Target, a bacterial DUF4442 domain-containing protein: MKPINRLGRMVRLCKKLPQAWQSAALSKLFNGAVKFAGTAGIRIHQADYHQAEMRLGNKKRVQNHIKGVHAAATALLGESVTGLVFGLNVPDDKLPLLKAMDVNYVRRAQGSLKAVASLSEEQIVQIRSAEKGEVEVAVVITDEAGEEPVQARYLWAWVPKKR

Starting binder, a nanobody (VHH): QVQLVESGGGLVQPGGSLRLSCAASGFTFSNSVMTWVRQAPGKGPEWIAVILPGGATVRTDSTKGRFTISRDNAKNTLYLQMTSLKPEDTALYYCAKRDVKNFRNYLKYRGPGTQVTVSS

Predicted starting complex, target first:
């Protein structure tokens, strides 16, 4: 993994650790920078330029009134995983911003959640080369029943930093 | 317009293997989340596996690792490799596109399906 930004350098350092430690190190890195993700207990399972995977445990601090993962924590999981894979590709002279999200809760989530996000090669080239733009980062969120309780779209933008 | 056409189904004996194909057109296949779904007689649809644009896959536990989704973006083709087939795998298998734009209700675009029958 050849880093193009500060986030990529930090992720590469985490990946030099023994494999058993990498998820904890990546999670500490991310949750240290994104405190809300840390509060929710989000963990990074895997990350590279094309994809990221995160987990969110169904624990009391993120539960709704019927002991399932709270709708807002589910939305945060999708934002976090799409933002991670997106942010790994944004040059340091650009500011990444979430422009929009659309989250549809289509069935009751059962247990803990897993989210996988990815970018195509075409999207990566666009993010790295264009002065500004926006991309929808694909995400799939599944629960312990093996179902997709949430269908969600996350639109990320990058803009030049002020000079 | 989205077009999806499945092929490769057929009659196979228990323990056999099949490779399903899905030809895609009318959309940017390489940027799309693609899935295989099956529907057994008298049952509702069951998703089997999903593949994301970057190649990451998510699969259902119910097939116990016997089915592998893959894609060839140069050929606009989605694949499902099935091994160790069992009679309970008998179903109509659909290729579907999950990409939804402009905050509309999700609509699964799917093909007509290809029948897989596992029987002695």
């Amino acid at each position: 993994m050849k880093p193009i930004n500060r986030l990529g350098r930090m992720v590469r350092l985490c990946k030099k650790l023994p494999q058993a430690w990498q998820s904890a190190a990546l999670s500490k890195l991310f949750n240290g920078a994104v405190k809300f993700a840390g509060t929710a207990g989000i963990r990074i399972h895997q990350a590279d330029y094309h994809q990221a995977e995160m987990r969110l445990g169904n624990k009391k601090r993120v539960q709704n009134h019927i002991k399932g993962v709270h709708a807002a924590a589910t939305a945060l999981l999708g934002e976090s995983v799409t933002g991670l894979v997106f942010g790994l590709n944004v040059p340091d002279d650009k500011l990444p911003l979430l422009k929009a999200m659309d989250v549809n809760y289509v069935r009751r989530a059962q247990g803990s959640l897993k989210a996988v996000a990815s970018l195509s090669e075409e999207q990566i080239v666009q993010i790295r080369s264009a002065e500004k733009g926006e991309v929808e980062v694909a995400v799939v969120i599944t629960d312990e029943a093996g179902e997709e309780p949430v269908q969600a779209r996350y639109l990320w933008a990058w803009v030049p930093k002020k000079r | 317009q989205v077009q999806l056409v499945e092929s490769g189904g057929g009659l196979v004996q228990p323990g056999g293997s099949l490779r399903l194909s899905c030809a895609a057109s009318g959309f940017t296949f390489s940027n799309s989340v693609m899935t295989w779904v099956r529907q057994a007689p008298g049952k509702g649809p069951e998703w089997i596996a999903v593949i994301l644009p970057g190649g990451a896959t998510v699969r259902t536990d119910s097939t116990k690792g016997r089915f592998t989704i893959s894609r060839d973006n140069a050929k606009n083709t989605l694949y499902l490799q099935m091994t160790s087939l069992k009679p309970e795998d008998t179903a109509l298998y659909y290729c579907a596109k999950r990409d939804v734009k402009n905050f509309r209700n999700y609509l699964k675009y799917r093909g007509p399906g290809t029948q897989v029958t596992v029987s002695s």

The site lay mainly on target strands, where Val116, Ala138 and Val140 formed a hydrophobic patch among polar residues such as Gln51, Lys114, Glu136, Glu148 and Arg153. The binder's CDR2 covered the patch, while CDR3 reached Glu148, Gln151 and Arg153. Residues are numbered sequentially along each chain, not by an antibody scheme.

All structures were predicted, and every binding outcome was computed from them rather than measured. Each candidate was made from, and compared with, the best design so far, called the reference.

The first candidate carried V33I in CDR1, where valine only grazed target Ala138 and Val140. For this variant, predicted binding improved. Ile33 packed against Ala138, suggesting that the extra carbon filled space over the hydrophobic patch, although binder Trp47 and Val100 lost hydrogen bonds to target Gly146 and Arg153, respectively. V33I was carried forward.

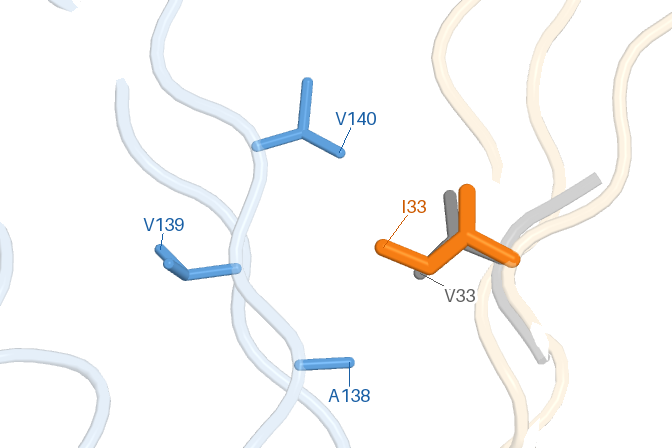
V33I near target Ala138, Val139 and Val140, with the old side chain in gray, the new one in orange and target residues in blue. The close-ups each come from a single predicted structure, whose polar contacts are dashed; a bond that most other predictions lack is treated as absent in the text.

V100T changed a CDR3 valine that rested against target Arg153. Upon this mutation, the complex was predicted to form less readily. Thr100 made a backbone hydrogen bond to Arg153 in place of the packing. Binder Phe103 lost its backbone hydrogen bond to target Gln151, and binder Arg104 left target Val106, so the cost may have been spread along the loop. The reference was kept.

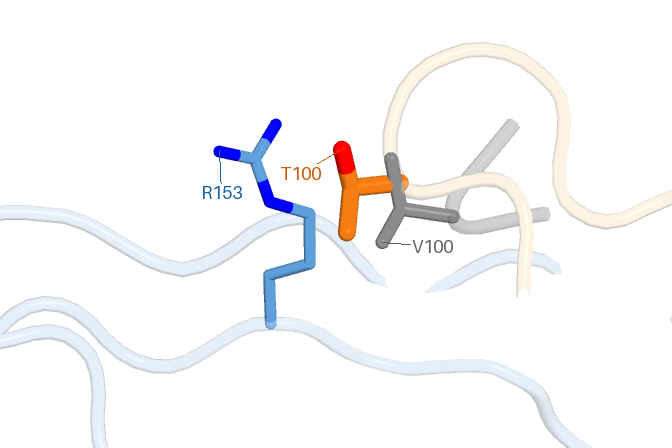
V100T beside target Arg153.

N31D, G54Y and K101G were introduced together. Binder Asn31 had hydrogen-bonded to target Ser120, and the backbones of Gly54 and Lys101 to target Ser118 and Gln151, respectively. The binder bearing these mutations was expected to stick far worse than the reference and was set aside. It could not be placed reliably on the target. A tyrosine replacing glycine may have crowded CDR2, but no single mutation could be blamed.

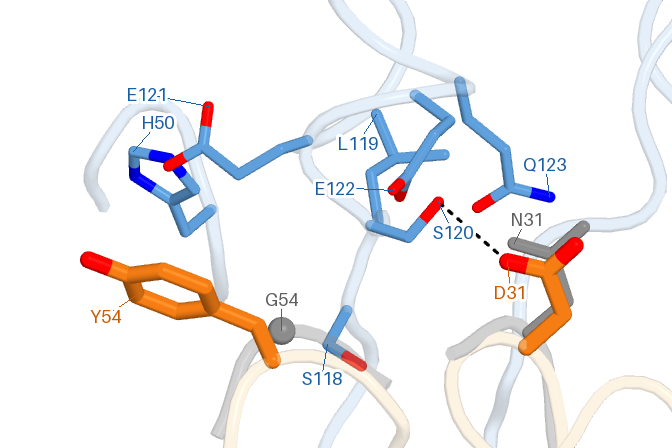
G54Y and N31D with target His50 and the stretch from Ser118 to Gln123.

G54S added a small polar side chain to the CDR2 glycine whose backbone bonded to target Ser118. Its modelled effect was to weaken binding. Ser54 kept that bond, touched target His50 and hydrogen-bonded to Gln51, while binder Ile33 reached target Val140. However, binder Ala56, Val58 and Val100 lost their packing against target Gln51, Val116 and Arg153, respectively, which perhaps outweighed the gains. The reference stood.

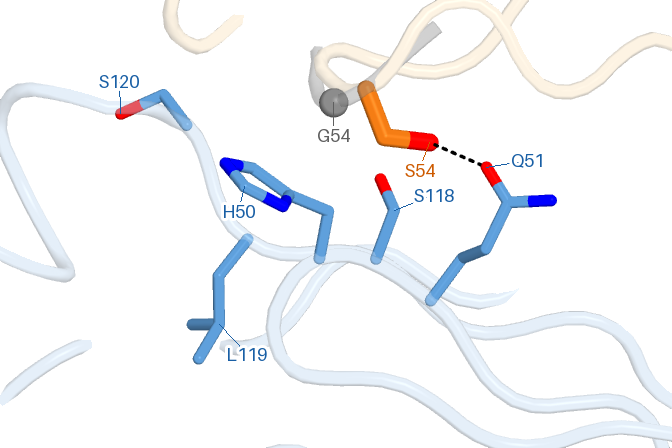
G54S near target His50, Gln51 and Ser118.

The next candidate combined G54S, A56Y and V100T, at positions that had contacted target Ser118, Gln51 and Arg153, respectively. Computed binding after these mutations was stronger. Ser54 packed against and hydrogen-bonded to target Gln51 while keeping its bond to Ser118. Tyr56 lay on target Val116 and hydrogen-bonded to Lys114, and Thr100 hydrogen-bonded to target Glu136 while touching Arg153. Because G54S and V100T had each been unfavorable alone, the gain plausibly came from Tyr56 or from the way the mutations worked together. All three entered the reference.

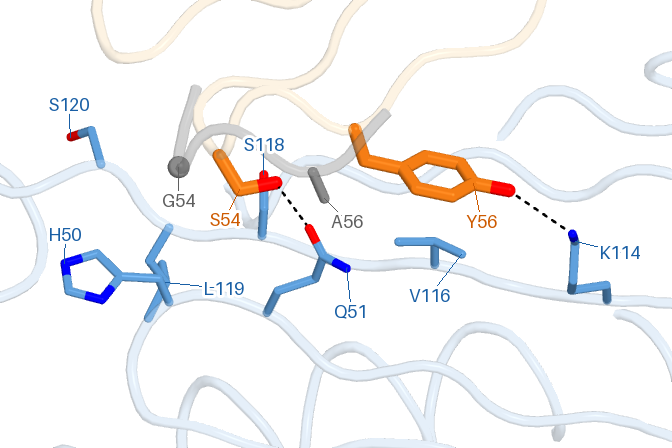
G54S and A56Y with target His50, Gln51, Lys114, Val116 and Ser118.

V50Q replaced a CDR2 valine in marginal contact with target Val140 and Glu148. For this variant, predicted binding deteriorated. Gln50 gained a hydrogen bond to Glu148, which may not have repaid the cost of removing water from an amide beside the hydrophobic patch. Val50 was retained.

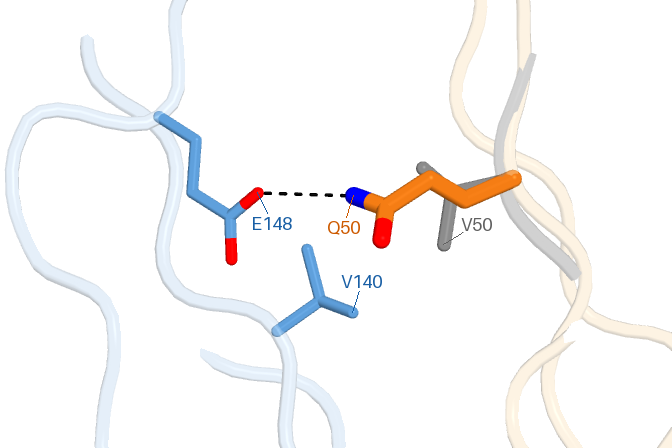
V50Q near target Val140 and Glu148.

R98Q altered the CDR3 arginine that formed a salt bridge with target Glu148. Upon this mutation, the complex was predicted to form much less readily, and no dependable binding arrangement emerged. Glutamine is shorter than arginine and uncharged, so the result suggested that the ion pair helped anchor the nanobody. Arg98 stayed.

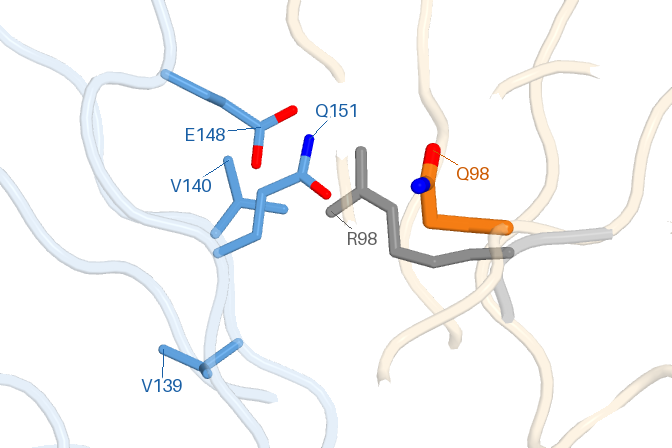
R98Q laid onto the earlier design's pose, with target Val139, Val140, Glu148 and Gln151.

P53I exchanged the CDR2 proline that sat against target Ser120 and Ala138. The binder bearing it was expected to hold the target far less well than the reference, and its position was uncertain. Isoleucine is also nonpolar, so proline's compact ring or its restraint of the backbone probably mattered more than hydrophobicity alone. The mutation was dropped.

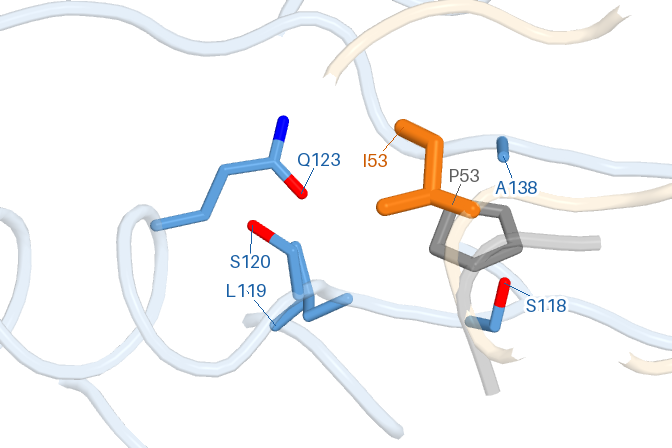
P53I among target Ser118, Ser120, Gln123 and Ala138.

P53T, S54Y and Y56A were then combined in CDR2. Pro53 had touched target Ser120 and Ala138, Ser54 had bonded to target Gln51 and Ser118, and Tyr56 had engaged target Lys114 and Val116. Their modelled effect was to weaken binding greatly, leaving no trustworthy view of the contacts. A changed loop shape, crowding at position 54 and loss of the ring at 56 were all possible causes. None of the mutations was kept.

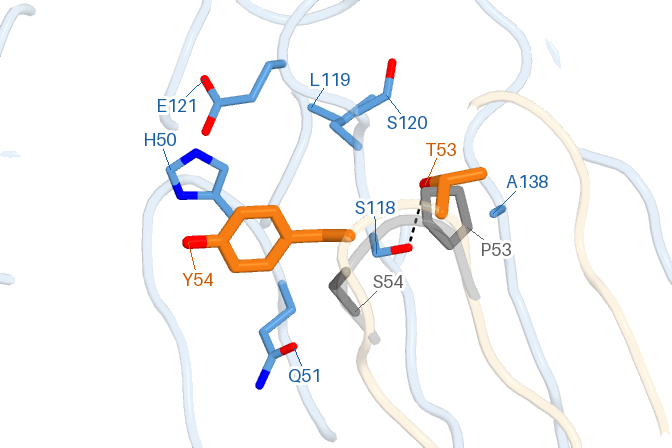
P53T and S54Y with target His50, Gln51, Ser118, Ser120 and Ala138.

L107Y changed a CDR3 leucine that made no lasting contact with the target. Computed binding after this mutation was stronger. Tyr107 made no lasting contact either, but binder Leu52, Tyr56 and Lys101 gained packing against target Ala117, Gln51 and Arg153, respectively. The effect may have been indirect, since the residue's own contacts did not explain it. This candidate became the reference.

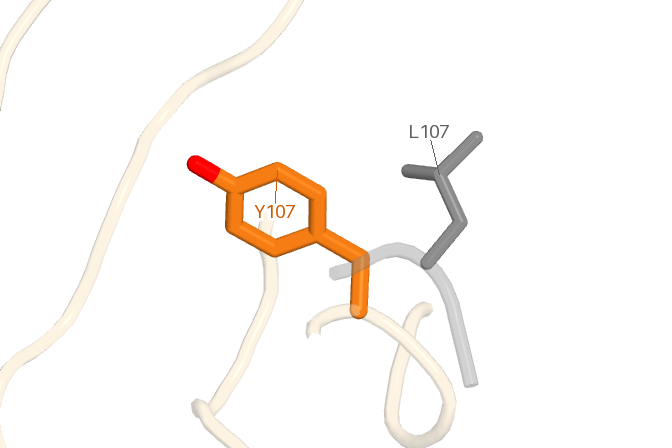
L107Y, with no target residue close enough to be drawn.

Y56S, K101D and Y106S came together. Binder Tyr56 had contacted target Gln51, Lys114 and Val116, Lys101 had lain against target Arg153, and Tyr106 against target Gln151. For this variant, predicted binding deteriorated sharply, and no reliable complex was obtained. Aspartate might have complemented Arg153, but any such benefit was apparently overwhelmed, perhaps by the removal of both aromatic rings. The reference was unchanged.

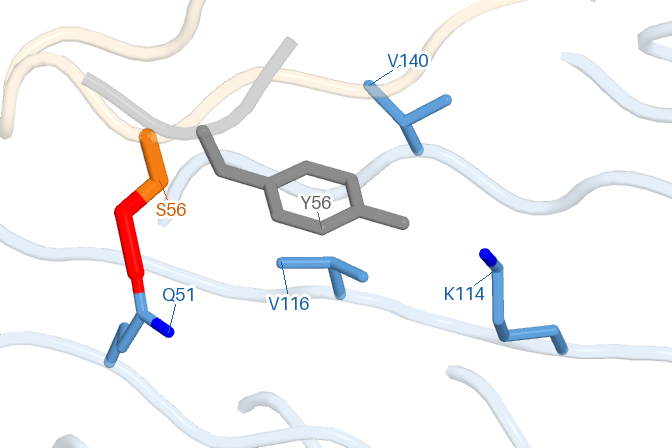
Y56S near target Gln51, Lys114, Val116 and Val140.

Y56A alone shortened the tyrosine that packed against target Gln51 and Val116 and hydrogen-bonded to Lys114. Upon this mutation, the complex was predicted to form far less readily. Ala56 only brushed Gln51 and Val116, and the bond to Lys114 was gone. New packing by binder Ile33, Leu52 and Ser54 did not compensate, implying that the long tyrosine side chain was a major contributor. Tyr56 was retained.

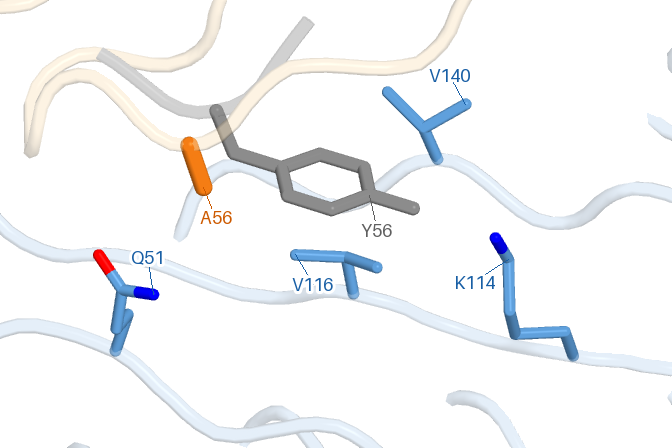
Y56A with target Gln51, Lys114, Val116 and Val140.

Another candidate carried S54G, Y56A and Y106R. Binder Ser54 and Tyr56 had shared target Gln51, with Tyr56 also reaching Lys114 and Val116, while binder Tyr106 had rested on target Gln151. This binder was expected to stick far worse than the reference and was not adopted. Arg106 kept the Gln151 contact and formed salt bridges with target Glu147 and Glu148, but approached the like charge of target Arg107. Ala56 contacted only Gln51. Y56A had been very costly alone and could have accounted for the decline, leaving the worth of Arg106 unresolved.

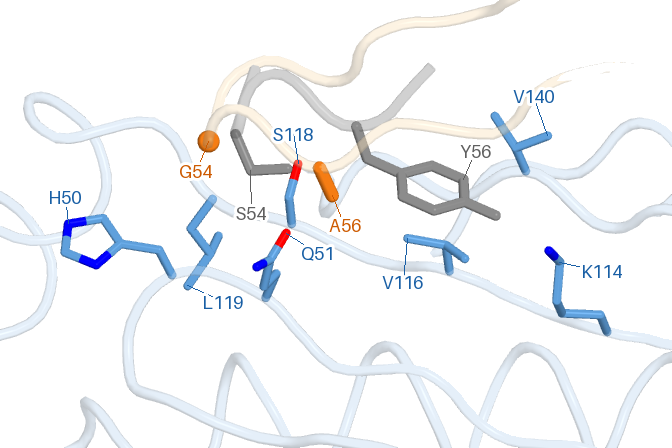
Y56A and S54G with target Gln51, Lys114, Val116 and Ser118.

L52Y, S54G and F103R spanned two loops. Binder Leu52 had covered target Val116, Ala117, Ser118 and Val140, and Ser54 had bonded to target Gln51 and Ser118. Binder Phe103 had lain across target Asp102, Val103, Asn104, Gln151 and Ala152. The modelled effect was to weaken binding severely, with no well-defined placement on the target. Enlarging the leucine or replacing the phenyl ring with a charged group could each have disrupted close packing, but their effects were not separable. The reference stood.

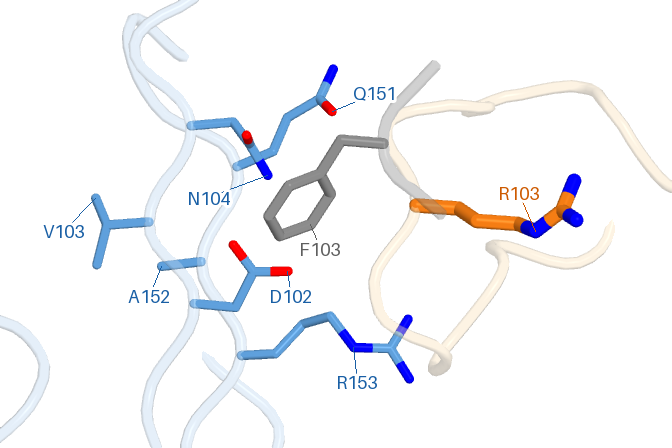
F103R beside target Asp102, Val103, Asn104, Gln151, Ala152 and Arg153.

L52Q, P53F and T100E followed. Binder Leu52 and Pro53 had covered the hydrophobic patch and adjacent serines, and Thr100 had contacted target Glu136 and Arg153. Computed binding after these mutations was much weaker, and the new contacts could not be assigned with confidence. Possible causes included an amide on the patch, a bulky ring replacing proline and repulsion between binder Glu100 and target Glu136. The candidate was discarded.

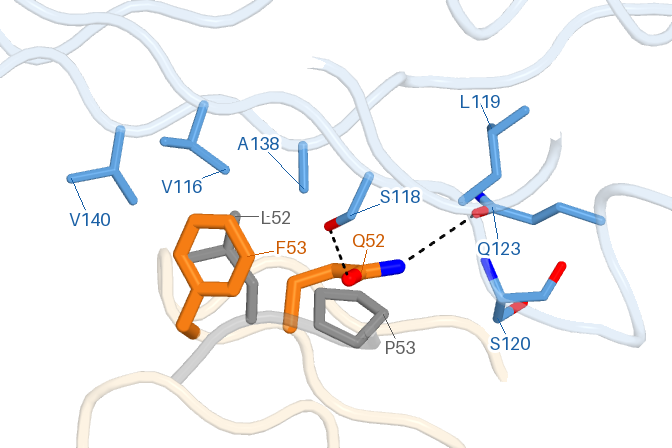
L52Q and P53F with target Val116, Ser118, Ser120, Ala138 and Val140.

T100R replaced the threonine that hydrogen-bonded to target Glu136 and packed against both it and Arg153. For this variant, predicted binding deteriorated greatly. Arg100 formed a salt bridge with Glu136, and binder Phe103 gained contact with Arg153, but binder Lys101 and Leu52 lost their packing against target Arg153 and Ala117, respectively. A long cationic side chain may have fitted poorly so near Arg153, despite the new ion pair. Thr100 stayed.

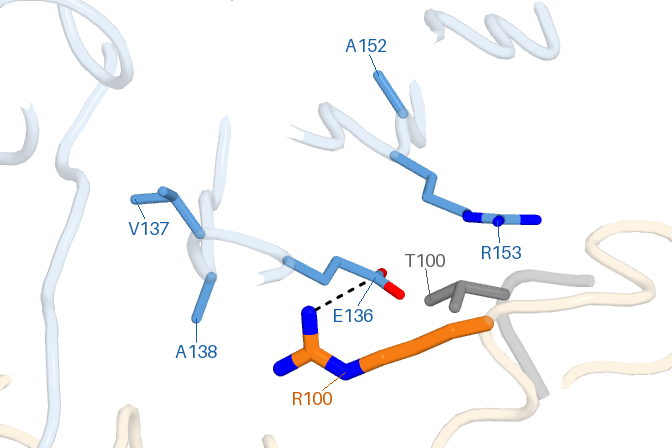
T100R near target Glu136, Ala138, Ala152 and Arg153.

Y56F removed only the hydroxyl from the tyrosine that contacted target Gln51, Lys114 and Val116. Upon this mutation, the complex was predicted to form much less readily. Phe56 preserved the packing against Gln51 and Val116 but could not hydrogen-bond to Lys114, and no other contact changed. Together with Y56A, this pointed to the hydroxyl, held within reach of the lysine by the ring, as a key feature. Tyr56 was again retained.

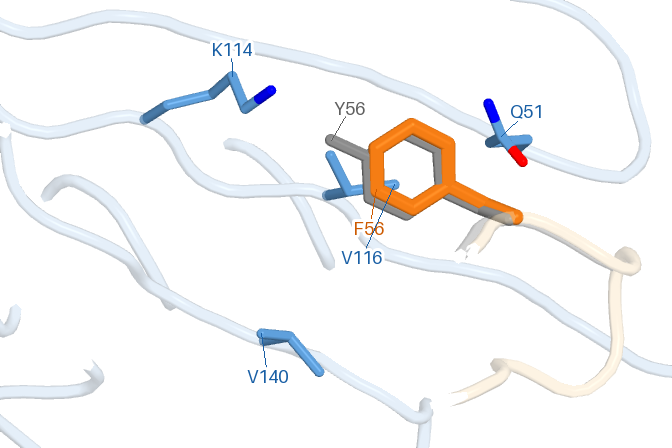
Y56F beside target Gln51, Lys114, Val116 and Val140.

K101Y exchanged the CDR3 lysine that packed against the similarly charged target Arg153. The binder bearing it was expected to stick far worse than the reference. Tyr101 found no stable partner, binder Trp47 lost its hydrogen bond and packing with target Glu147, and Leu52 left target Ala117. The lysine's packing, or its influence on the loop, seemingly outweighed any charge repulsion. The mutation was not kept.

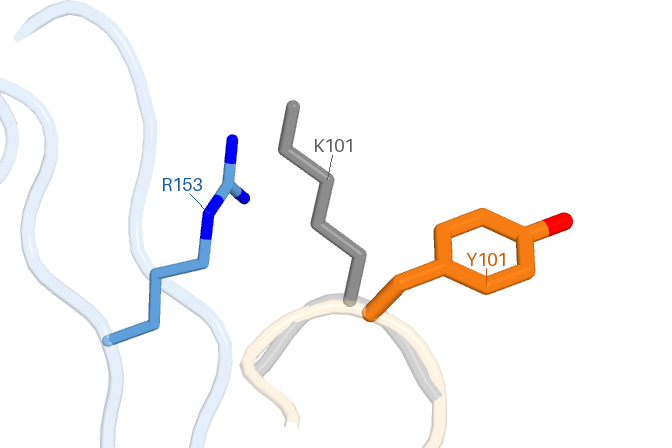
K101Y with target Arg153.

The best design overall carried V33I, G54S, A56Y, V100T and L107Y. It was predicted to bind far better than the starting nanobody, and its interface was modelled with confidence.

Its sequence was: QVQLVESGGGLVQPGGSLRLSCAASGFTFSNSIMTWVRQAPGKGPEWIAVILPSGYTVRTDSTKGRFTISRDNAKNTLYLQMTSLKPEDTALYYCAKRDTKNFRNYYKYRGPGTQVTVSS

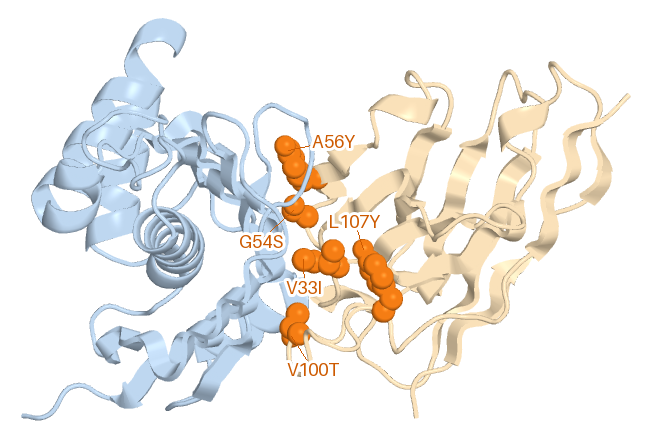
The whole final complex, with the target in pale blue, the binder in pale orange and side chains that differ from the start as orange spheres.

For this target, the predictions favored a CDR2 fitted closely over the hydrophobic patch, with polar groups meeting its neighbors. The clearest preferences were for tyrosine at binder position 56, packing on target Val116 and bonding to Lys114, and for proline at 53, against target Ser120 and Ala138. Isoleucine at 33 suited target Ala138, and valine was preferred to glutamine at 50. Binder Leu52 and Phe103 supplied broad nonpolar packing and Tyr106 covered target Gln151, although these were changed only alongside other positions. In CDR3, the predictions also favored Arg98 opposite target Glu148, Lys101 against target Arg153, and Tyr107 despite its lack of steady contact. The small hydroxyl-bearing residues Ser54 and Thr100 were favored only when introduced with Tyr56.

The predictions argued against neutralizing binder Arg98, replacing Pro53, removing the Tyr56 hydroxyl or placing a long charged residue at position 100, and less certainly against a bulky ring at 54. A new hydrogen bond or salt bridge was not enough to improve predicted binding, particularly when existing packing was lost in exchange.